# Side-chain changes in an antibody Fv against a DUF4398 domain-containing protein

A binder to this site must cover a largely helical surface on which acidic and basic side chains mingle with a few nonpolar ones, and must compensate for the water that each buried polar group loses. The target is a DUF4398 domain-containing protein from unclassified Verrucomicrobiota. All structures and binding outcomes here are computed, and none comes from an assay.

Target sequence: MNSKDTIVRNTFLCAVAFALASCATLTKPESDVSFENLRAFEISFVDQYAVLGKRFDAAAFDAKVAEGNAKFQDAMTNEKFKARRPVLKDLADQFKAEAAHLRKKASTGKITKALAAERKRDINDNYEHAIAKKTE

Starting Fv: VH: EVQLLESGGGLVRPGGSLRLSCAASEFLLGFFAMVWVRQAPGKGLEWVSAISNGGRSTYYADSVKSRFTISRDNSKNTLYLQMNSLRAEDTAVYYCARGYTFGRYPPGLWGRGTLVTVSS VL: QSVLTQPPSVSAAPGQKVAVSCSGSSSNFGDSDFSWYQQLPGTAPKLLIYDDDDRPSGIPDRFSGSKSGTSATLGITGLQTGDEADYYCGTWDDSLKEAVFGGGTRLTVL

Computed backbone of the complex, before any changes:
Amino acid sequence: MNSKDTIVRNTFLCAVAFALASCATLTKPESDVSFENLRAFEISFVDQYAVLGKRFDAAAFDAKVAEGNAKFQDAMTNEKFKARRPVLKDLADQFKAEAAHLRKKASTGKITKALAAERKRDINDNYEHAIAKKTE
Amino acid sequence: EVQLLESGGGLVRPGGSLRLSCAASEFLLGFFAMVWVRQAPGKGLEWVSAISNGGRSTYYADSVKSRFTISRDNSKNTLYLQMNSLRAEDTAVYYCARGYTFGRYPPGLWGRGTLVTVSS
Amino acid sequence: QSVLTQPPSVSAAPGQKVAVSCSGSSSNFGDSDFSWYQQLPGTAPKLLIYDDDDRPSGIPDRFSGSKSGTSATLGITGLQTGDEADYYCGTWDDSLKEAVFGGGTRLTVL
Repeated sequence: MNSKDTIVRNTFLCAVAFALASCATLTKPESDVSFENLRAFEISFVDQYAVLGKRFDAAAFDAKVAEGNAKFQDAMTNEKFKARRPVLKDLADQFKAEAAHLRKKASTGKITKALAAERKRDINDNYEHAIAKKTE
Repeated sequence: EVQLLESGGGLVRPGGSLRLSCAASEFLLGFFAMVWVRQAPGKGLEWVSAISNGGRSTYYADSVKSRFTISRDNSKNTLYLQMNSLRAEDTAVYYCARGYTFGRYPPGLWGRGTLVTVSS
Repeated sequence: QSVLTQPPSVSAAPGQKVAVSCSGSSSNFGDSDFSWYQQLPGTAPKLLIYDDDDRPSGIPDRFSGSKSGTSATLGITGLQTGDEADYYCGTWDDSLKEAVFGGGTRLTVL
């Protein structure tokens, strides 16, 4: 419900742990938590639409793509994540391109379980790289 | 500008080895699958090898399997091709290319190429 | 093993249109996505068409692609002298885990 309460709680725990000289292992940076949430969304998106079931629902698919685009936009406009905007833009552009490709295949073809697994590995590798990439 | 630049080509004798490098400028290599394609003088394009974003999956044409090794170092923004047991038929311009949307295919952004000549 | 066959050459006058064919030898290509590349003399290849009929940003709409079964076609309308180049088709065979290119077609604009 309230993302500010989550942020304040994590920040508070980090501040308390600072006196113990080991804050980084107790809480994650706020931008890393945001990246993990985006990763979970992209994984769920692949699971939902990569294995074409009995029918393709274009309206539902397009709504899910719009949800994903909004999540990336929210992250990119958040001043707390300003240093991470170039990485966020790269991830957002990849999501848009992948969604467009999947939409074309979902309406006319099949994506196998093996291909879906490969795509999820690529998503996880992208977010691992994004979290590790230092900016500024 | 966004570009790829190959290096490491040259003249080598049969049985020799070379390591090609491909440096990415103004984009992060780690978000893309990468590809090597070669073109022998006066001939067409031949796919050589591909590697996934994180390097977990690698793929090779039968003609180079076991002799060539594709690798990447995303922290250095660089792609590599280690070529061992080189033969005359490996003589070609070697291009690196960035996968366009879905992993290793199709190659979208191409480098300028680097010439490998295998001759006695 | 898998082969994409292209005619060695095609020609037409400026302003005209041409089609370049690409015939696949494997039934596996029926489920594959085709791509097309332009190689101007002395340059690296450039992606023209991907996913059978999509254009990357910056490619004009006078370039078009289509697929029927295991065969693909590149269409070029409003031919310009600058279109004189070699054109390659390509596809990925997921069952063999390999990509393949056609032999190339030389377009001459007379």

Numbering runs sequentially along each chain. Binder residues are labelled heavy-chain or light-chain; all others belong to the target. Each trial modifies the reference, the best design so far, and is compared with it.

## Trial 1: heavy-chain arginine 104 to serine; light-chain aspartate 54 to tyrosine

Carrying both changes, the binder is predicted to bind far worse than the reference, which stands. Heavy-chain Arg104 originally forms a salt bridge with target Glu118, and light-chain Asp54 one with Lys104. The variant cannot be placed reliably, so the loss of these charge pairs is only a plausible cause.

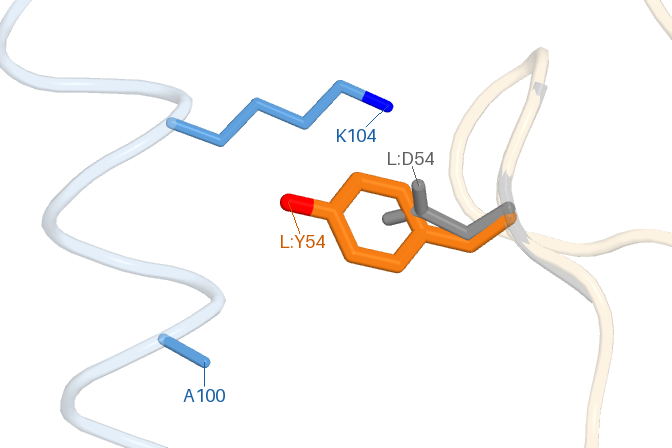
Light-chain aspartate 54 to tyrosine, overlaid on the earlier pose near target Ala100 and Lys104, with the old side chain gray, the new orange and target residues blue. Each close-up shows one of several predicted models, with close polar atoms joined by dashes; the discussion ignores those that don't recur across predictions.

## Trial 2: heavy-chain leucine 28 to threonine, phenylalanine 32 to tyrosine and glycine 103 to serine

As modelled, this set is a gain for binding and is carried forward. In CDR-H1, heavy-chain Thr28 replaces packing against target Lys133 with a hydrogen bond and adds a backbone hydrogen bond to Asp90. Heavy-chain Tyr32 rests against Gln94, which phenylalanine only grazes, while heavy-chain Ser103 newly brushes Glu98. Hydroxyl groups may suit these polar surroundings, though no change is isolated.

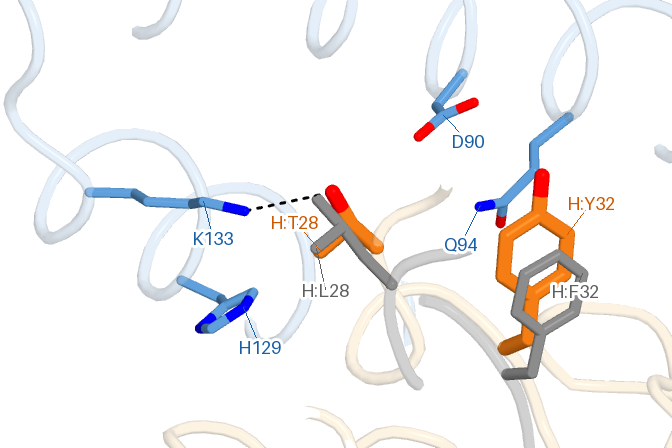
Heavy-chain leucine 28 to threonine and phenylalanine 32 to tyrosine, with target Asp90, Gln94 and Lys133.

## Trial 3: heavy-chain phenylalanine 102 to tyrosine; light-chain serine 32 to tyrosine

The variant's predicted affinity increases, and it becomes the reference. In CDR-H3, heavy-chain Tyr102 keeps the ring's contacts with target Glu98, Arg119 and Asp122, adds Gln94, Ile123 and Asn126, and hydrogen-bonds to Glu42. That bond may anchor the ring. Light-chain position 32 makes no stable contact before or after. Elsewhere, Lys110 loses its salt bridge with light-chain Asp31 and lies near the like-charged light-chain Lys67.

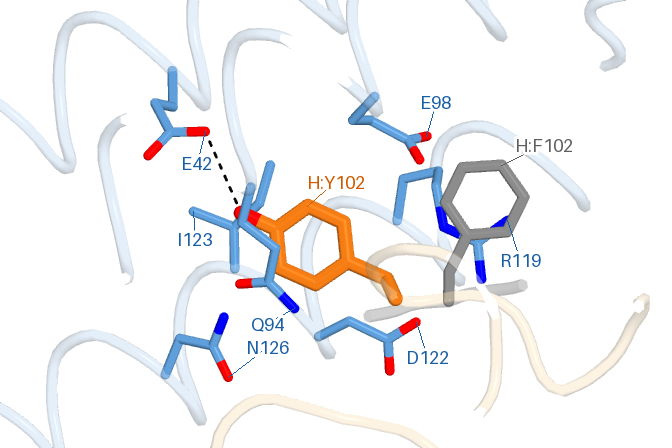
Heavy-chain phenylalanine 102 to tyrosine, with target Glu42, Glu98, Arg119 and Asp122.

## Trial 4: heavy-chain tyrosine 32 to serine; light-chain aspartate 33 to serine

With these serines, the binder is expected to bind far worse, and neither is kept. Heavy-chain position 32 gives up target Gln94, and light-chain position 33 its salt bridges with Lys105 and Lys110. The pose shifts, and heavy-chain Tyr102 loses its bond to Glu42, suggesting that the removed side chains help orient the Fv.

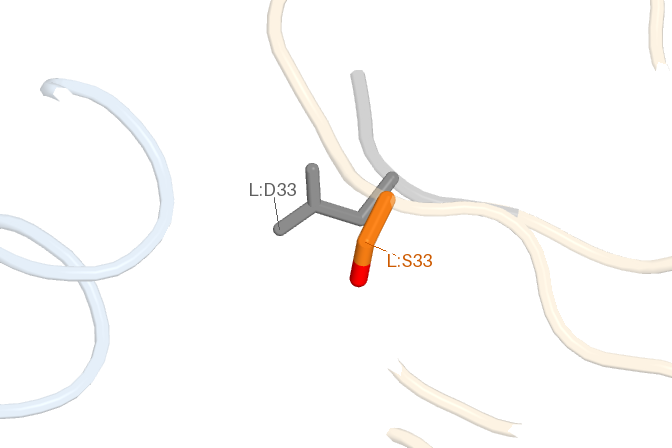
Light-chain aspartate 33 to serine, with the old binder overlaid on the new pose.

## Trial 5: heavy-chain glycine 30 to arginine; light-chain aspartate 33 to glutamate and aspartate 54 to tryptophan

By prediction, this combination is a large loss for binding and is dropped. Heavy-chain Arg30 hydrogen-bonds to target His129, which glycine scarcely reaches. However, light-chain Glu33 keeps the Lys105 salt bridge but loses Lys110, and light-chain Trp54 trades the Lys104 bridge for contact with Ala100. The new contacts apparently do not repay the lost charge pairs.

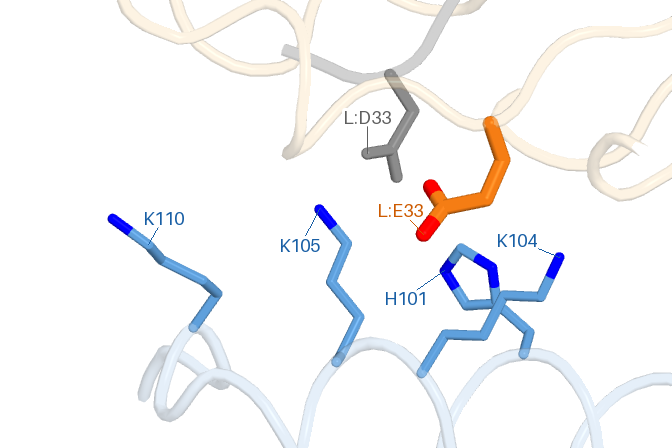
Light-chain aspartate 33 to glutamate, with target His101, Lys104, Lys105 and Lys110.

## Trial 6: heavy-chain phenylalanine 31 to arginine and arginine 104 to asparagine; light-chain aspartate 31 to tryptophan

Computed affinity falls sharply, so the reference stays. Heavy-chain Phe31 covers a patch including target Val87, Leu91 and Ala130, heavy-chain Arg104 pairs with Glu118, and light-chain Asp31 skims Lys110. No dependable pose emerges for the variant. Burying a charge on that partly nonpolar patch and removing a salt bridge could both be costly.

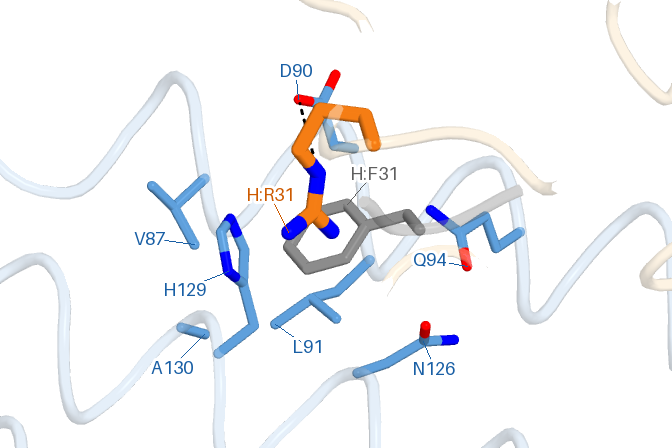
Heavy-chain phenylalanine 31 to arginine, with target Val87, Leu91, His129 and Ala130.

## Trial 7: heavy-chain arginine 56 to serine and tyrosine 102 to phenylalanine

Carrying this pair, the binder is predicted to bind far worse and is set aside. Heavy-chain position 56, in CDR-H2, goes from a salt bridge with target Asp125 to a glancing contact. Heavy-chain Phe102 loses the Glu42 bond and tyrosine's broad packing, engaging only Glu98 and His101. This fits an anchoring role for the hydroxyl, although either change could dominate.

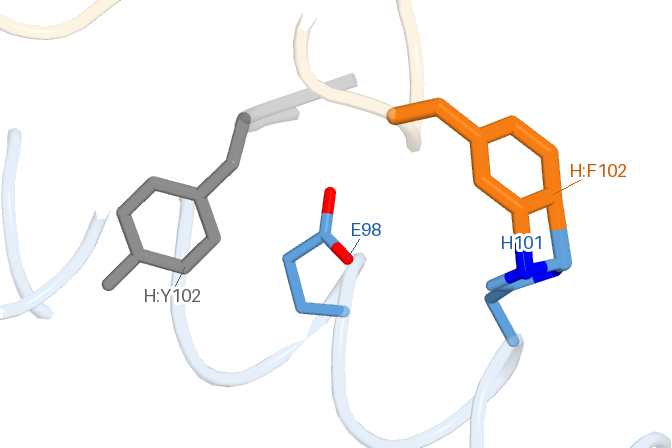
Heavy-chain tyrosine 102 to phenylalanine near target Glu98 and His101, with the old binder overlaid on the new pose.

## Trial 8: heavy-chain tyrosine 100 to tryptophan; light-chain aspartate 51 to arginine

In the model, these changes are a loss for binding and are not retained. Heavy-chain Trp100 meets target Ala97 more fully than tyrosine does. Light-chain Arg51 lies against Ala100 and Lys104 but lacks aspartate's hydrogen bond to His101, and heavy-chain Tyr102 releases Glu42. A positive charge beside Lys104 is probably unfavorable.

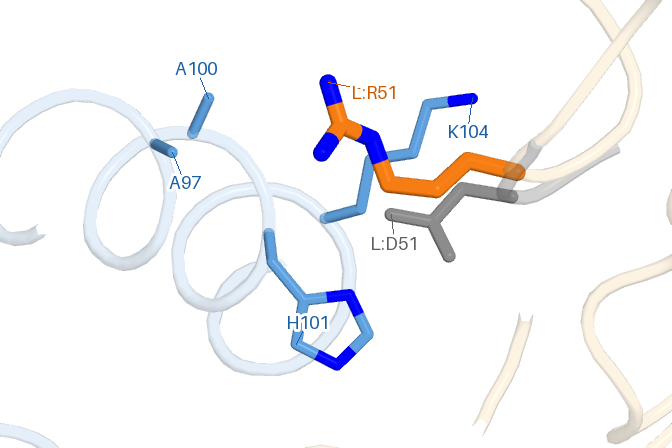
Light-chain aspartate 51 to arginine, with target Ala100, His101 and Lys104.

## Trial 9: heavy-chain threonine 28 to serine, phenylalanine 31 to histidine and tyrosine 32 to glutamine

The variant's predicted affinity decreases greatly, leaving the reference unchanged. Beforehand, heavy-chain Thr28 bonds to target Asp90, heavy-chain Phe31 covers the Leu91 patch, and heavy-chain Tyr32 contacts Gln94. The new pose is too uncertain to interpret, but the loop may retain too little nonpolar surface.

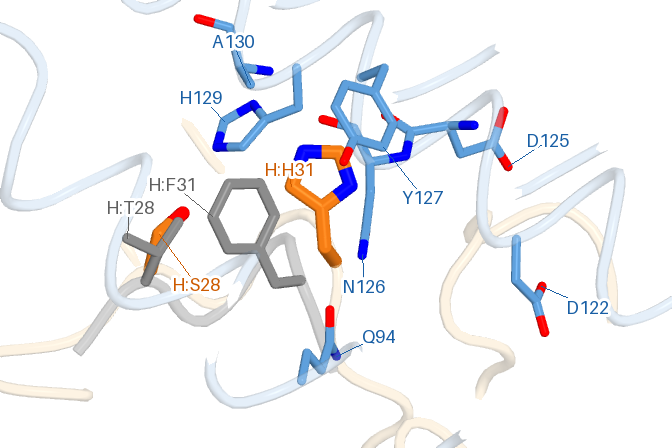
Heavy-chain phenylalanine 31 to histidine and threonine 28 to serine, overlaid on the earlier pose near target Gln94, Asn126 and His129.

## Trial 10: heavy-chain arginine 56 to phenylalanine; light-chain aspartate 51 to serine and aspartate 53 to serine

With these changes, the binder is computed to bind far worse, and none is kept. They remove the charged partners of target Asp125, His101 and Lys104, respectively. Weaker charge complementarity is a likely cause, though there is no trustworthy pose to confirm it.

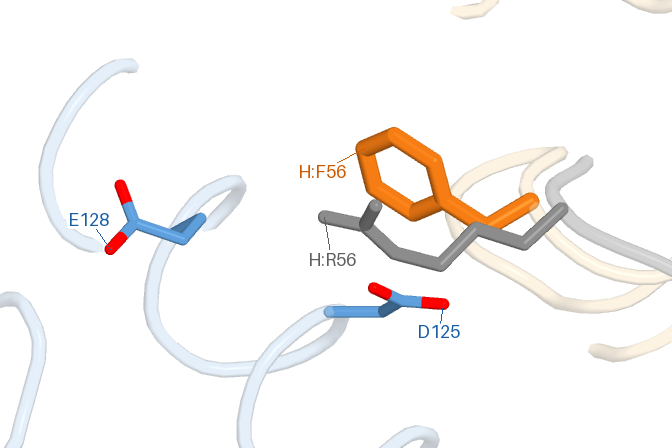
Heavy-chain arginine 56 to phenylalanine, with target Asp125 and Glu128.

## Trial 11: heavy-chain phenylalanine 31 to leucine and serine 52 to threonine

This pair is a predicted gain for binding and gives the new reference. Heavy-chain Leu31 relinquishes target Val87 and Ala130, keeps Asp90, Leu91, Asn126 and His129, and adds a backbone hydrogen bond to Asn126. Heavy-chain Thr52 loses serine's marginal contact with Asp122. Meanwhile, heavy-chain Tyr32 bonds to Asp90, and light-chain Asp31 regains Lys110, now clear of light-chain Lys67. A smaller hydrophobic residue may let CDR-H1 settle closer, but the two changes are not separated.

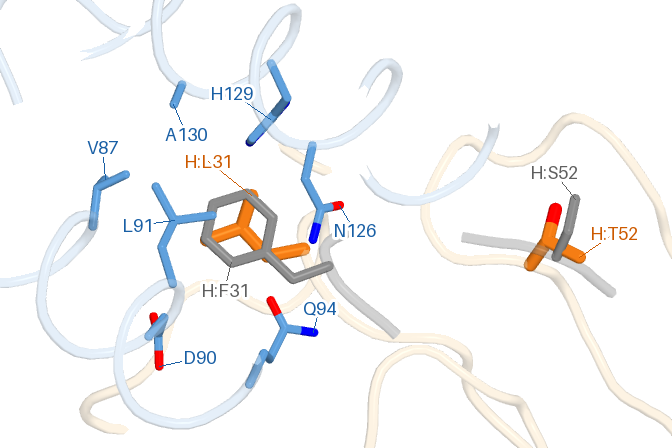
Heavy-chain phenylalanine 31 to leucine and serine 52 to threonine, with target Asp90, Leu91, Asn126 and His129.

## Trial 12: light-chain glycine 30 to alanine and aspartate 94 to glutamate

Predicted affinity is roughly maintained, and the reference stays. Neither original residue holds a stable contact. Light-chain Ala30 just reaches target Lys110 and light-chain Glu94 remains unengaged, consistent with peripheral positions that tolerate conservative changes.

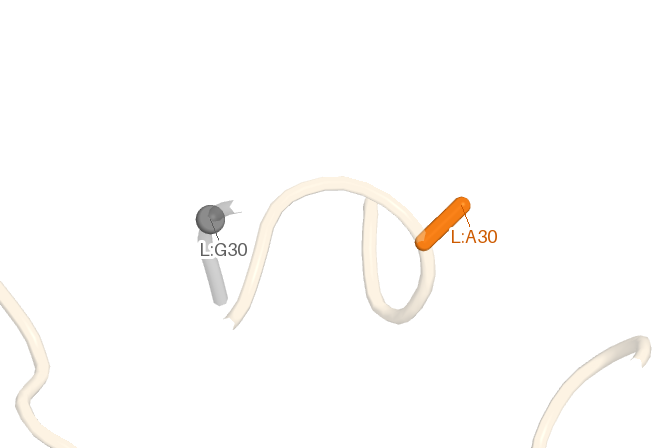
Light-chain glycine 30 to alanine, with the old binder overlaid on the new pose.

## Trial 13: heavy-chain glycine 30 to tyrosine, tyrosine 32 to arginine and tyrosine 102 to phenylalanine

Carrying all three, the binder is expected to bind far worse and is discarded. Heavy-chain Tyr30 adds packing against target His129 and Lys133, and heavy-chain Arg32 turns a hydrogen bond with Asp90 into a salt bridge. Yet heavy-chain Phe102 again loses Glu42 and several packing partners, and heavy-chain Thr28 loses its backbone bond to Asp90. Both the missing hydroxyl and crowding in CDR-H1 may contribute.

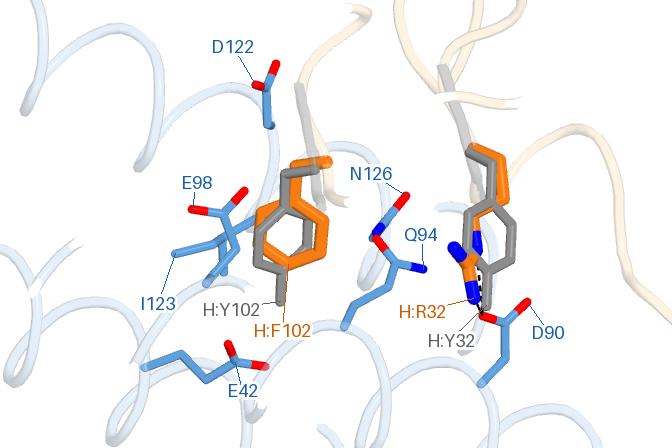
Heavy-chain tyrosine 102 to phenylalanine and tyrosine 32 to arginine, with target Glu42, Asp90, Gln94 and Glu98.

## Trial 14: heavy-chain threonine 101 to proline and tyrosine 102 to leucine; light-chain aspartate 31 to threonine

As computed, this set is a loss for binding and is not adopted. Heavy-chain Pro101 lacks threonine's hydrogen bond to target Glu98 and contacts Gln94 and Asp122 instead. Heavy-chain Leu102 meets Glu98, Leu115 and Arg119 without bonding to Glu42. Light-chain Thr31 forfeits the Lys110 salt bridge. Packing seems an inadequate substitute for these polar pairings.

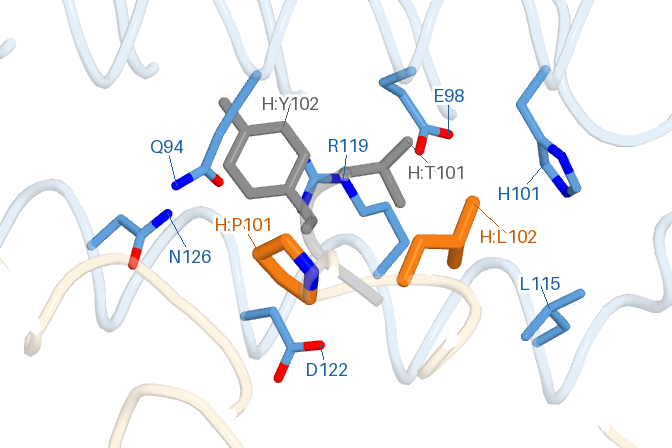
Heavy-chain tyrosine 102 to leucine and threonine 101 to proline near target Gln94, Glu98 and Arg119, with the old binder overlaid on the new pose.

## The resulting design and its interface

The trial 11 design is best overall, with a confidently modelled interface and far better predicted binding than the start. It carries heavy-chain Thr28, Leu31, Tyr32, Thr52, Tyr102 and Ser103, plus light-chain Tyr32, which now rests against target Lys104 and Thr108.

Final Fv: VH: EVQLLESGGGLVRPGGSLRLSCAASEFTLGLYAMVWVRQAPGKGLEWVSAITNGGRSTYYADSVKSRFTISRDNSKNTLYLQMNSLRAEDTAVYYCARGYTYSRYPPGLWGRGTLVTVSS VL: QSVLTQPPSVSAAPGQKVAVSCSGSSSNFGDYDFSWYQQLPGTAPKLLIYDDDDRPSGIPDRFSGSKSGTSATLGITGLQTGDEADYYCGTWDDSLKEAVFGGGTRLTVL

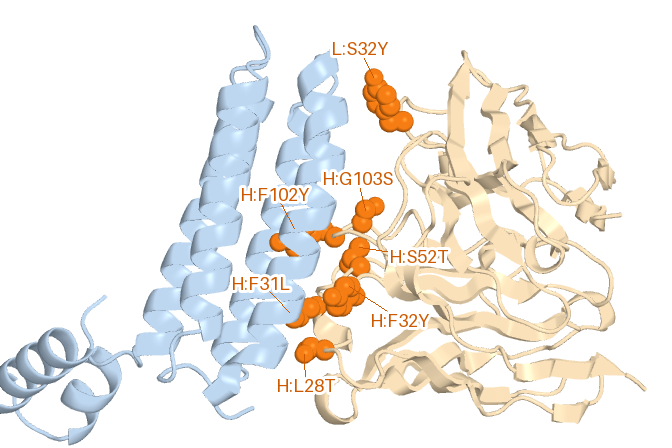
The final complex, with the target pale blue, the binder pale orange and side chains that differ from the start as orange spheres.

Because every trial combines changes, preferences at single positions are inferred. At the center, the predictions favor a hydrophobic residue at heavy-chain position 31, leucine in the best design, against target Leu91. Around it they favor hydroxyl-bearing side chains: heavy-chain Thr28 and Tyr32 for Asp90, heavy-chain Thr101 for Glu98, and heavy-chain Tyr102 for Glu42.

On the flanks they favor complementary charge, with heavy-chain Arg56 and Arg104 facing target Asp125 and Glu118, and light-chain aspartates 31, 51, 53 and 54, probably also 33, facing target His101, Lys104, Lys105 and Lys110. They disfavor neutralizing or reversing those charges, making heavy-chain position 31 polar, removing either heavy-chain tyrosine at 32 or 102, and adding bulk at the expense of an existing hydrogen bond or salt bridge.